Stepwise redesign of a helical minibinder against an archaeal flagellin-like domain

The target is the archaeal flagellin N-terminal-like domain protein from Haloquadratum walsbyi.

Target sequence: MSGTAVLTSMAGCATIRDFTSDVALEEVNVFNMVDRQIKGSIEVVAPAGDIVIERTFELEHEQDQNIADVFGVTGEYVVNVELINTEIAGTSQAIKTVSIDDTNEQRIGAVLNTTQASEPIVIRVGTTPKDFLEVGN

Starting binder sequence: SRKELRKELRKLYKEMMREIKELFKEYIEQMRELFKAFNKAKKSGNYEEAEKEKLKKKKEIKKKYRKRVKKLKQRYFEKMLEVVEKYSQ

In silico complex, binder last:
Amino acid sequence: MSGTAVLTSMAGCATIRDFTSDVALEEVNVFNMVDRQIKGSIEVVAPAGDIVIERTFELEHEQDQNIADVFGVTGEYVVNVELINTEIAGTSQAIKTVSIDDTNEQRIGAVLNTTQASEPIVIRVGTTPKDFLEVGN
Amino acid sequence: SRKELRKELRKLYKEMMREIKELFKEYIEQMRELFKAFNKAKKSGNYEEAEKEKLKKKKEIKKKYRKRVKKLKQRYFEKMLEVVEKYSQ
């Protein structure tokens, strides 16, 4: 009979969770990894200039919001994430241009991050949940 | 010829996308400046009023941007129709 492992001696590191195996990605995803509720908004501009996403989110710790039917074409997408009535490490907005070269496989993820990483709000392109949620430290 | 027609249409499409990219840059700059203005306003005044003003201006920037993109696309669509007519004899 094996006991449950406890990571109490890993000060300064978040407990590693198997959350990533249960996430079902859509085309645009927002992940709250902060240990509290975060309210915000996400806006996405498609390569042909249309604002294709204008959404608010209200996410508890380790909740995500997933948005389908966004990518009509390949190209450069602009993502703007704003936090409402809060900040993560002094940051309340991130704007980034990302390239989507394969609309079938690539996904956009915005990660609200509590790790000691230098980017409190990370916007990136990936294909699997690990691409967005792997602990950098 | 059909080959020349396609070449001219591709050229017009690329020109349109280049202009849209410039509108992107302007939109991004306006949004960043708006956020800077919001941060200054909340330091010197009521946070709630600063946020209300930010949201109002944000809506105005988006409306202006959408209108500019729509006009730009319409202008290039008209140019493309002229090219098609030129090669239809």

The structures are models and the binding effects are predictions scored from those modelled interfaces; nothing here has been measured.

The first step is K58R + V69I, both on the binder's second helix. Modelled in complex with the target, this variant is seemingly a much weaker binder, so the starting design remains the best so far. In that design K58 forms salt bridges with the target's E43 and E82, and V69 rests against G49. With both swaps in place the model finds no placement it can trust. Arginine keeps lysine's positive charge and isoleucine stays nonpolar, so the old contacts do not explain the size of the loss.

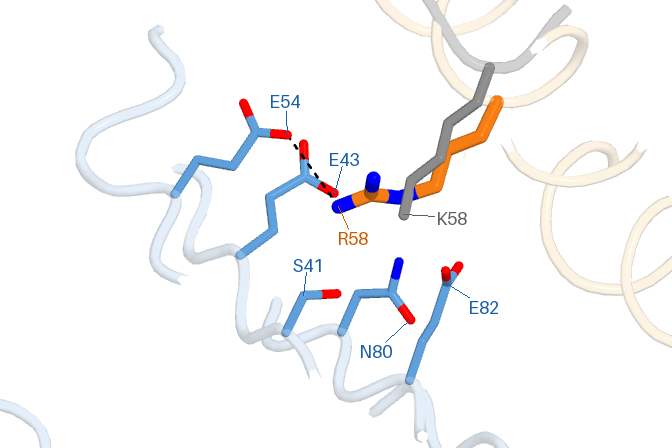
Close-up of K58R on the binder, with S41, E43, E54, N80 and E82 of the target drawn in blue, the old side chain in gray and the new one in orange. Each close-up shows one of several predicted models, with close polar atoms joined by dashes; the text counts only contacts that most of the models share.

The second step applies Y47H + R66L to the starting design, again on helix 2. On the target this is a probable impairment, and a large one; neither swap is kept. Y47 hydrogen-bonds to the target's N85 and lies against it, while R66 covers I51 and pairs with the acidic E54. The variant has no reliable pose. Leucine can still offer a nonpolar surface to I51 but carries no charge for E54, which may be part of the cost, though the two swaps cannot be separated.

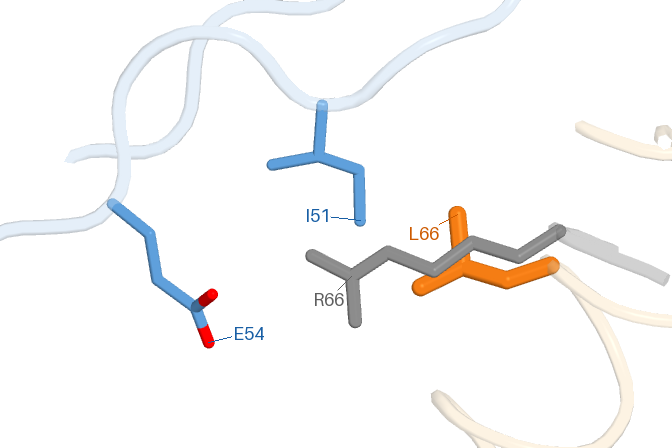
Close-up of R66L on the binder, with I51 and E54 of the target.

The third step is F35L + V69I. If the binder takes on this pair, its engagement with the target will likely be strongly impaired, and the starting design stands. F35, on helix 1, lies against the target's E82, S92 and Q93; V69, on helix 2, touches G49. Neither contact can be read from the variant, whose modelled position is uncertain. Leucine is nonpolar like phenylalanine but lacks the aromatic ring, a plausible source of the loss. V69I also appears in the first step, so it remains an equally open suspect.

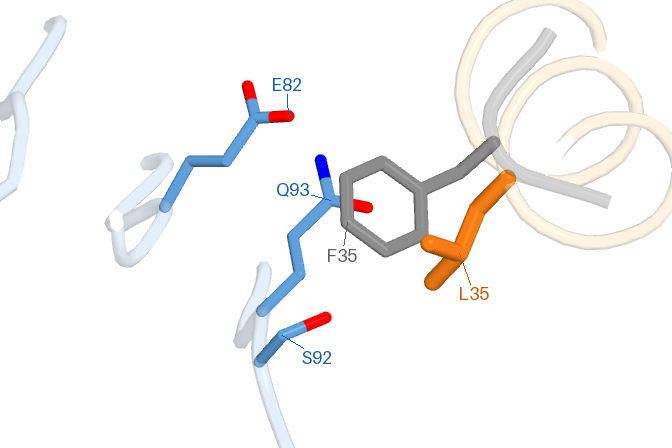
Close-up of F35L on the binder, with E82, S92 and Q93 of the target.

The fourth step is K42D + R66W. If it is introduced, the predicted verdict for binding is a large impairment, and both swaps are dropped. K42, on helix 1, forms a salt bridge with the target's E87; R66, on helix 2, pairs with E54 and covers I51. The variant yields no dependable pose. Aspartate puts a negative charge where a positive one faced E87, and tryptophan removes the charge facing E54, so the likely explanation is lost charge pairing, with the shares of the two swaps unknown.

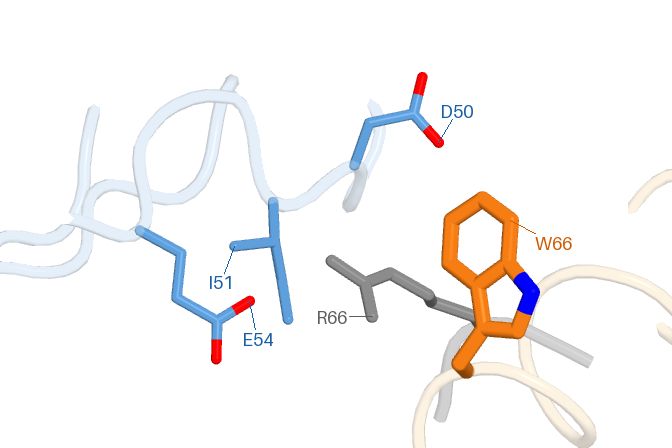
Close-up of R66W on the binder, with D50, I51 and E54 of the target.

The fifth step is K21E + Y47H. The predicted interface is likely worse than that of the best design so far, though the drop is plain rather than large. The starting design is retained. K21, on helix 1, makes only slight contact with the target's E76, while Y47 on helix 2 hydrogen-bonds to N85 and lies against it. The new contacts cannot be read with confidence. Glutamate near E76 sets two negative charges close together, which probably does not help; the contribution of histidine at 47 is not isolated.

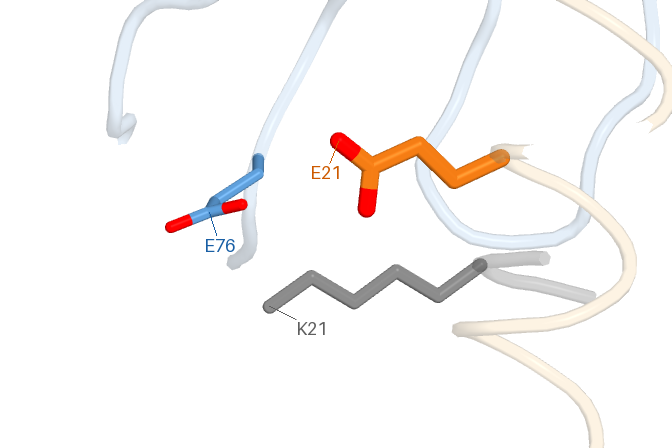
Close-up of K21E on the binder, with E76 of the target.

The sixth step is F24W + K58Y. Modelled in complex with the target, the variant is seemingly about the same as a binder, and the starting design is kept. On helix 1, F24 touches the target's V45, P47 and G49, whereas W24 lies against V78 instead. On helix 2, K58 gives up its salt bridges with E43 and E82, and Y58 hydrogen-bonds to E43. K21 also gains a salt bridge with E76. These exchanges may roughly offset one another: the nonpolar contact moves, and one charged pairing goes as another appears.

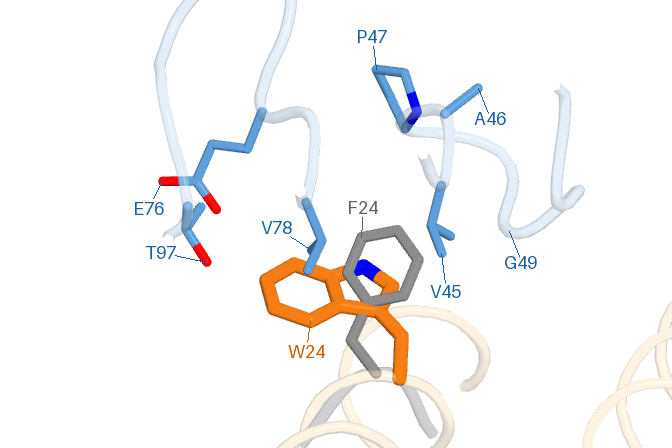
Close-up of F24W on the binder, with V45, A46, P47, G49, E76, V78 and T97 of the target.

The seventh step is E51N + K58N, both on helix 2. On the target this is a probable impairment, again large, and the starting design stands. E51 only grazes the target's I84, while K58 holds salt bridges with E43 and E82. The model cannot place the variant with confidence. Asparagine is uncharged and shorter than lysine, so it cannot replace those salt bridges, which may account for some of the loss. E51N is the less obvious culprit, but it is not tested alone.

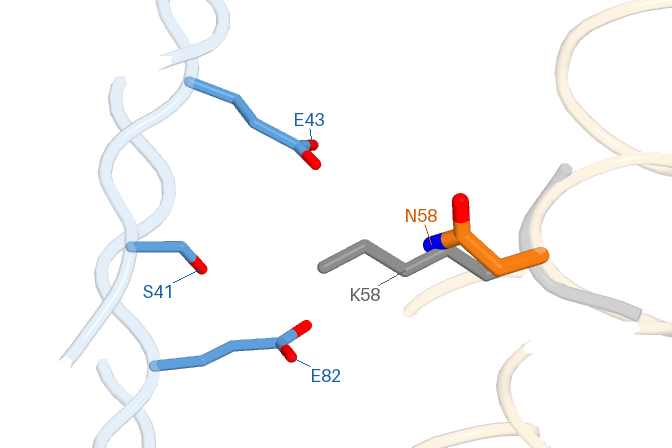
Close-up of K58N on the binder, the variant laid onto the earlier design's pose, with S41, E43 and E82 of the target.

The eighth step is M17I + F35S, both on helix 1. If the binder takes on this pair, its engagement with the target will likely be greatly impaired; neither swap is carried forward. M17 lies against the target's P47 and A48, and F35 against E82, S92 and Q93. No trustworthy pose results. Serine is small and polar, so it cannot supply the broad nonpolar surface of phenylalanine, which probably matters here. Isoleucine at 17 stays nonpolar, and its own effect is unresolved.

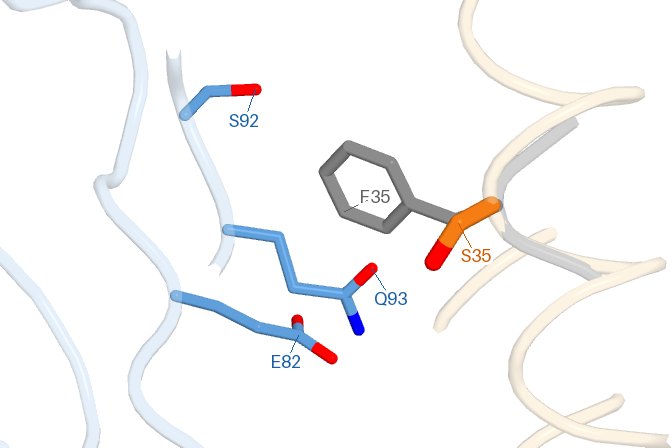
Close-up of F35S on the binder, the variant laid onto the earlier design's pose, with E82, S92 and Q93 of the target.

The ninth step is Y65F + L72V, on helix 2. If it is introduced, the predicted verdict for binding is a plain improvement. Both swaps are carried forward, and this becomes the best design so far. Y65 hydrogen-bonds to the backbone of the target's G49 and touches G49 and I51; F65 gives up that bond and lies against V45 and G49. Residue 72 has no steady target contact before or after. Elsewhere, F24 reaches A46, M31 meets I95, and R32 hydrogen-bonds to the backbone of I95. Phenylalanine's less polar ring may suit V45, but the pair is not separated.

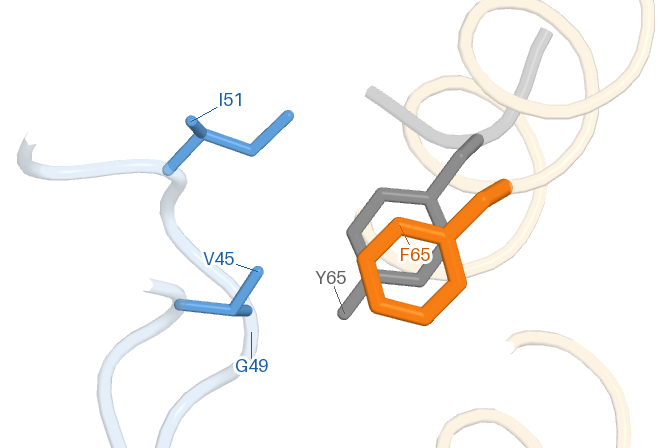
Close-up of Y65F on the binder, with V45, G49 and I51 of the target.

The tenth step adds Y27I + F35N to this new best, both on helix 1. The predicted interface is likely much worse than that of the best design so far, which is unchanged. Y27 hydrogen-bonds to the target's E43, and F35 covers E82, S92 and Q93. The variant's pose is not reliable. Isoleucine cannot make a side-chain hydrogen bond, and asparagine replaces an aromatic ring with a small polar group; either loss, or both, could contribute.

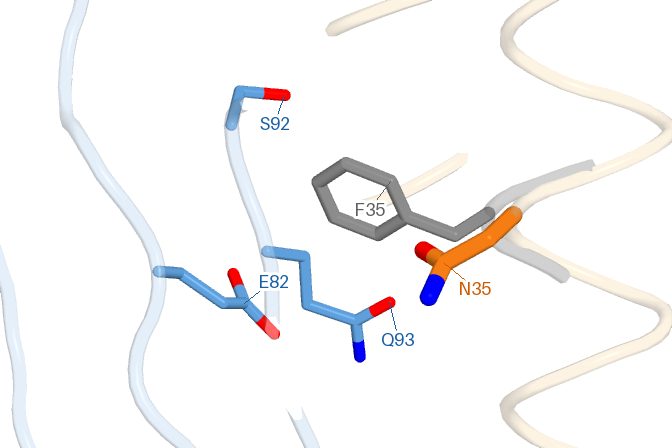
Close-up of F35N on the binder, the variant laid onto the earlier design's pose, with E82, S92 and Q93 of the target.

The eleventh step is F35R + V69E. Modelled in complex with the target, this variant is seemingly a much weaker binder, and the design with F65 and V72 stays in place. F35 on helix 1 lies against the target's E82, S92 and Q93, and V69 on helix 2 against G49. The model does not settle on a pose. Arginine could in principle attract E82, yet it lacks the aromatic ring, and glutamate brings charge to a nonpolar position. The two effects cannot be told apart.

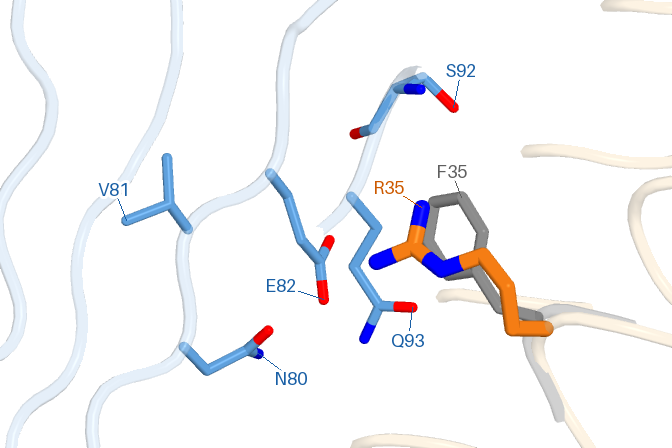
Close-up of F35R on the binder, the variant laid onto the earlier design's pose, with N80, V81, E82, S92 and Q93 of the target.

The twelfth step is Y47F + K54F, on helix 2. On the target this is a probable impairment, a large one, and neither swap is kept. In the best design so far, Y47 makes only light contact with the target's N85, and K54 only light contact with E82. Confidence in the variant's placement is lost. Phenylalanine cannot hydrogen-bond through its side chain at 47 and has no charge to offer E82 at 54, but such light contacts do not by themselves explain so large a fall.

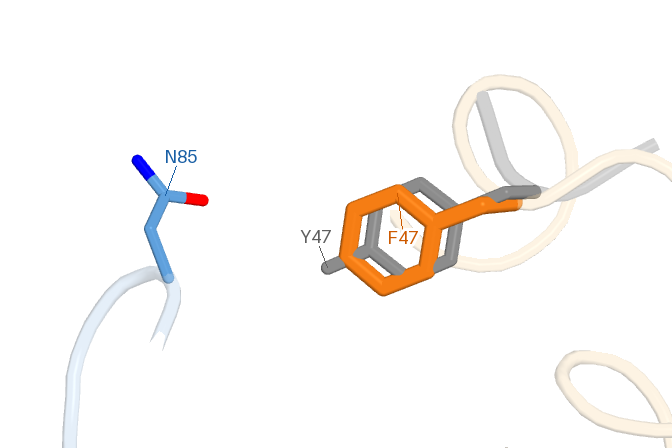
Close-up of Y47F on the binder, the variant laid onto the earlier design's pose, with N85 of the target.

The thirteenth step is F35Y + K73I. If the binder takes on this pair, its engagement with the target will likely be severely impaired, so the best design so far is retained. F35 on helix 1 covers the target's E82, S92 and Q93. K73 on helix 2 hydrogen-bonds to the backbone of A48, touches that residue and forms a salt bridge with D50. The new pose is uncertain. Tyrosine keeps the ring, but isoleucine can make neither the hydrogen bond nor the salt bridge, which is a likely part of the cost.

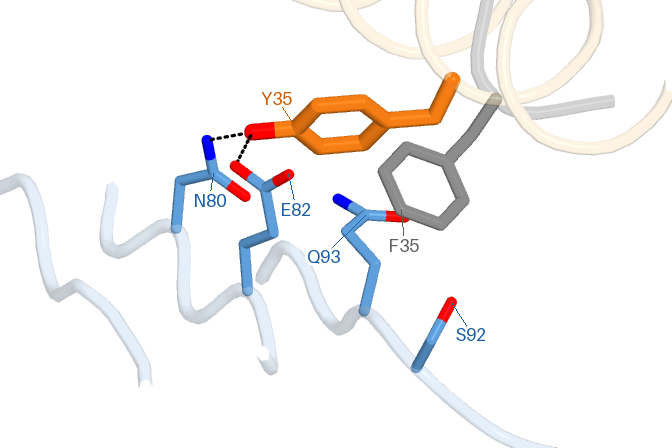
Close-up of F35Y on the binder, with N80, E82, S92 and Q93 of the target.

The fourteenth step is R32G + Y47N. If it is introduced, the predicted verdict for binding is a plain impairment, and both swaps are set aside. R32, on helix 1, lies against the target's I95 and hydrogen-bonds to its backbone; G32 has no steady contact. On helix 2, Y47's light touch on N85 also disappears, and F35 no longer meets E82. Glycine has no side chain with which to replace arginine's contacts, a probable contributor alongside the change at 47.

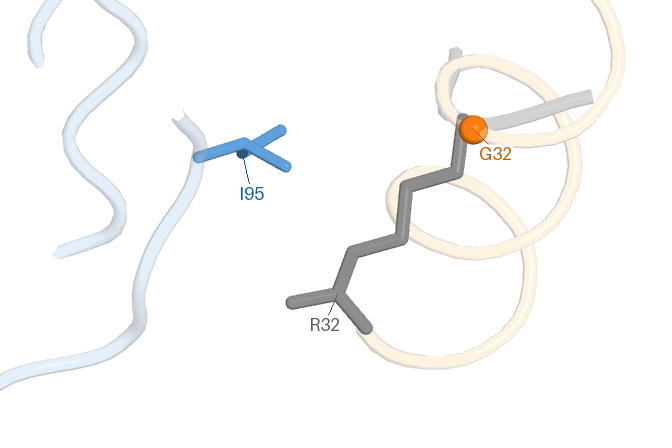
Close-up of R32G on the binder, with I95 of the target.

The fifteenth step is R32I + K58Y. The predicted interface is likely worse than that of the best design so far, again by a plain margin, and that design is kept. On helix 1, I32 still lies against the target's I95 but loses arginine's hydrogen bond to the backbone there. On helix 2, K58 both touches E82 and forms a salt bridge with it, whereas Y58 makes only slight contact with E43, N80 and E82. The loss of polar and charged pairing probably weighs on the result, without showing which swap matters more.

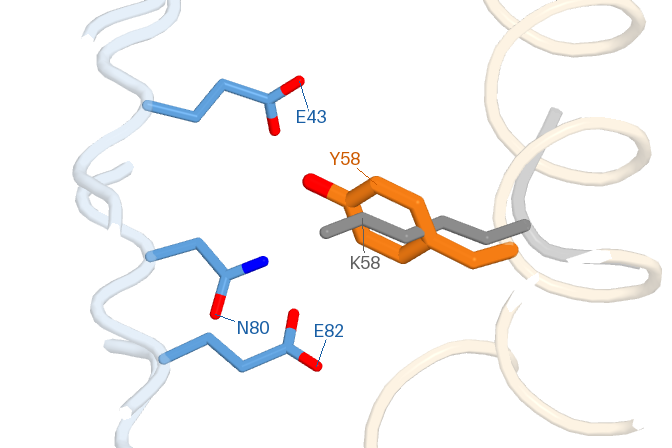
Close-up of K58Y on the binder, with E43, N80 and E82 of the target.

The sixteenth step is M17V + I20Y, both on helix 1. Modelled in complex with the target, the variant is seemingly a far weaker binder, and neither swap is carried forward. M17 lies against the target's P47 and A48, and I20 against A48. The model gives no secure placement. Valine is smaller than methionine, while tyrosine is bulkier and more polar than isoleucine, so the nonpolar fit around A48 may be disturbed.

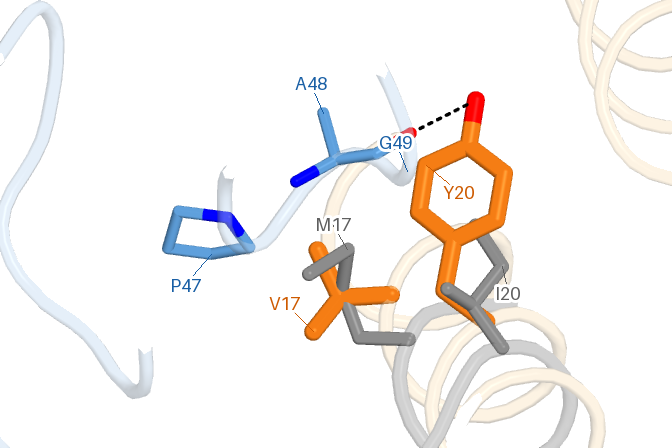
Close-up of I20Y and M17V on the binder, with P47, A48 and G49 of the target.

The seventeenth step is E51H + K62H, on helix 2. On the target this is a probable wash, and the best design so far is unchanged. Residue 51 shifts from a slight contact with the target's N85 to one with I84. K62 touches E43 and forms salt bridges with E43 and E54; H62 touches E43 and I51 and hydrogen-bonds to E54. Y27 also gains contact with V45. Histidine can still make polar contacts, which may compensate for the lost salt bridges.

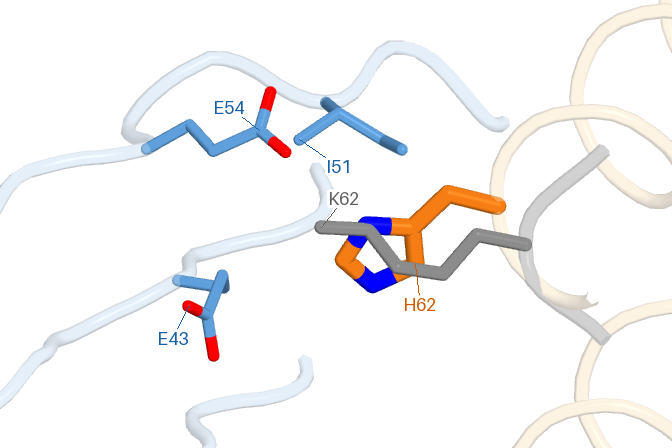
Close-up of K62H on the binder, with E43, I51 and E54 of the target.

The eighteenth step is F24L + R66K. If the binder takes on this pair, its engagement with the target will likely be greatly enhanced. Both swaps join F65 and V72 in the new best design so far. On helix 1, F24 touches the target's V45, A46, P47, G49 and V78, while L24 keeps only V45. On helix 2, R66 touches I51 and pairs with E54; K66 keeps the I51 contact, without a modelled salt bridge. Lysine preserves the positive charge, but the listed contacts shrink and so do not explain the gain.

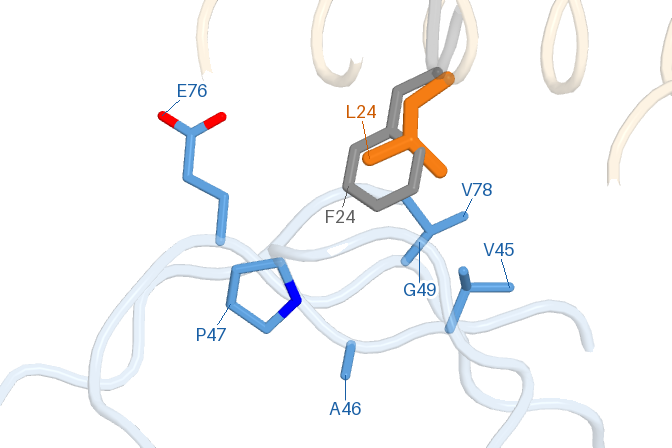
Close-up of F24L on the binder, with V45, A46, P47, G49, E76 and V78 of the target.

The nineteenth step is F35H + F65E. If it is introduced, the predicted verdict for binding is a large impairment, and the best design so far stands. On helix 1, H35 hydrogen-bonds to the target's S92 and still touches S92 and Q93, but loses E82. On helix 2, F65 lies against V45 and G49, whereas E65 makes only slight contact with V45, G49 and I51. L24 gains G49 and V78, evidently without compensating. A charged glutamate is probably a poor match for this largely nonpolar patch, though histidine at 35 may share the blame.

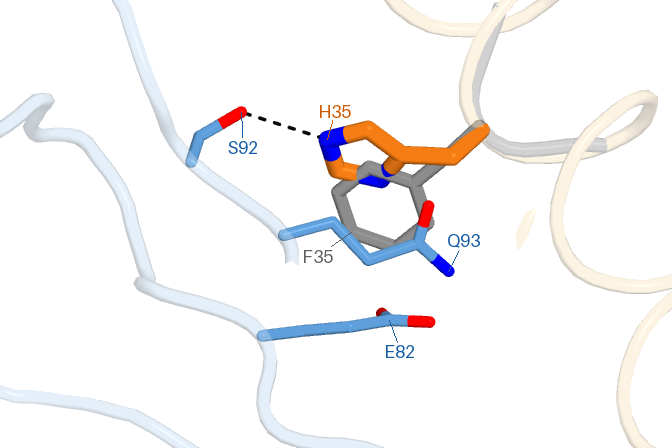
Close-up of F35H on the binder, the old binder laid onto the new pose, with E82, S92 and Q93 of the target.

The overall best is therefore the design from the eighteenth step, which carries F24L, Y65F, R66K and L72V and is predicted to bind far better than the starting design.

Final binder sequence: SRKELRKELRKLYKEMMREIKELLKEYIEQMRELFKAFNKAKKSGNYEEAEKEKLKKKKEIKKKFKKRVKKVKQRYFEKMLEVVEKYSQ

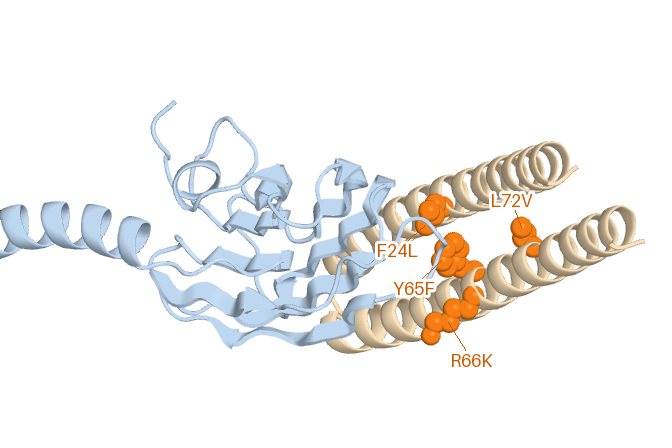
The whole final complex, with the target in pale blue, the binder in pale orange and the side chains that differ from the start shown as orange spheres.

Taken together, the predictions favor a nonpolar strip on the binder facing the target's V45 to I51 stretch, with positive charges around it. M17, I20, L24 and F65 supply much of that strip. Leucine at 24 and phenylalanine at 65 each arrive in a favorable pair, so their separate value is likely but unproven. Glutamate at 65 is best avoided, as are the tested changes at 17 and 20, although each of these was tried only in company.

Position 35 gives the most repeated signal: leucine, serine, asparagine, arginine, tyrosine and histidine all appear in much weaker predicted variants, always with a second swap. Keeping phenylalanine against E82, S92 and Q93 is the safest reading. Valine at 69 likewise looks worth keeping beside G49, with the same caution.

The target's acidic residues favor basic partners: K42 for E87, K54 and K58 for E82, K62 for E54, and K73 for D50. This preference is not absolute, since pairs containing K58Y or K62H can come out level, while K58R falls in a poor pair. At 66, lysine appears in the strongest design and the uncharged leucine and tryptophan in poor ones, so a positive charge is the better choice. R32 is worth keeping for I95 and its backbone, and Y47 for N85. The predictions advise against placing negative charge at 21 or 42, near E76 and E87, and against giving up several of these contacts at once.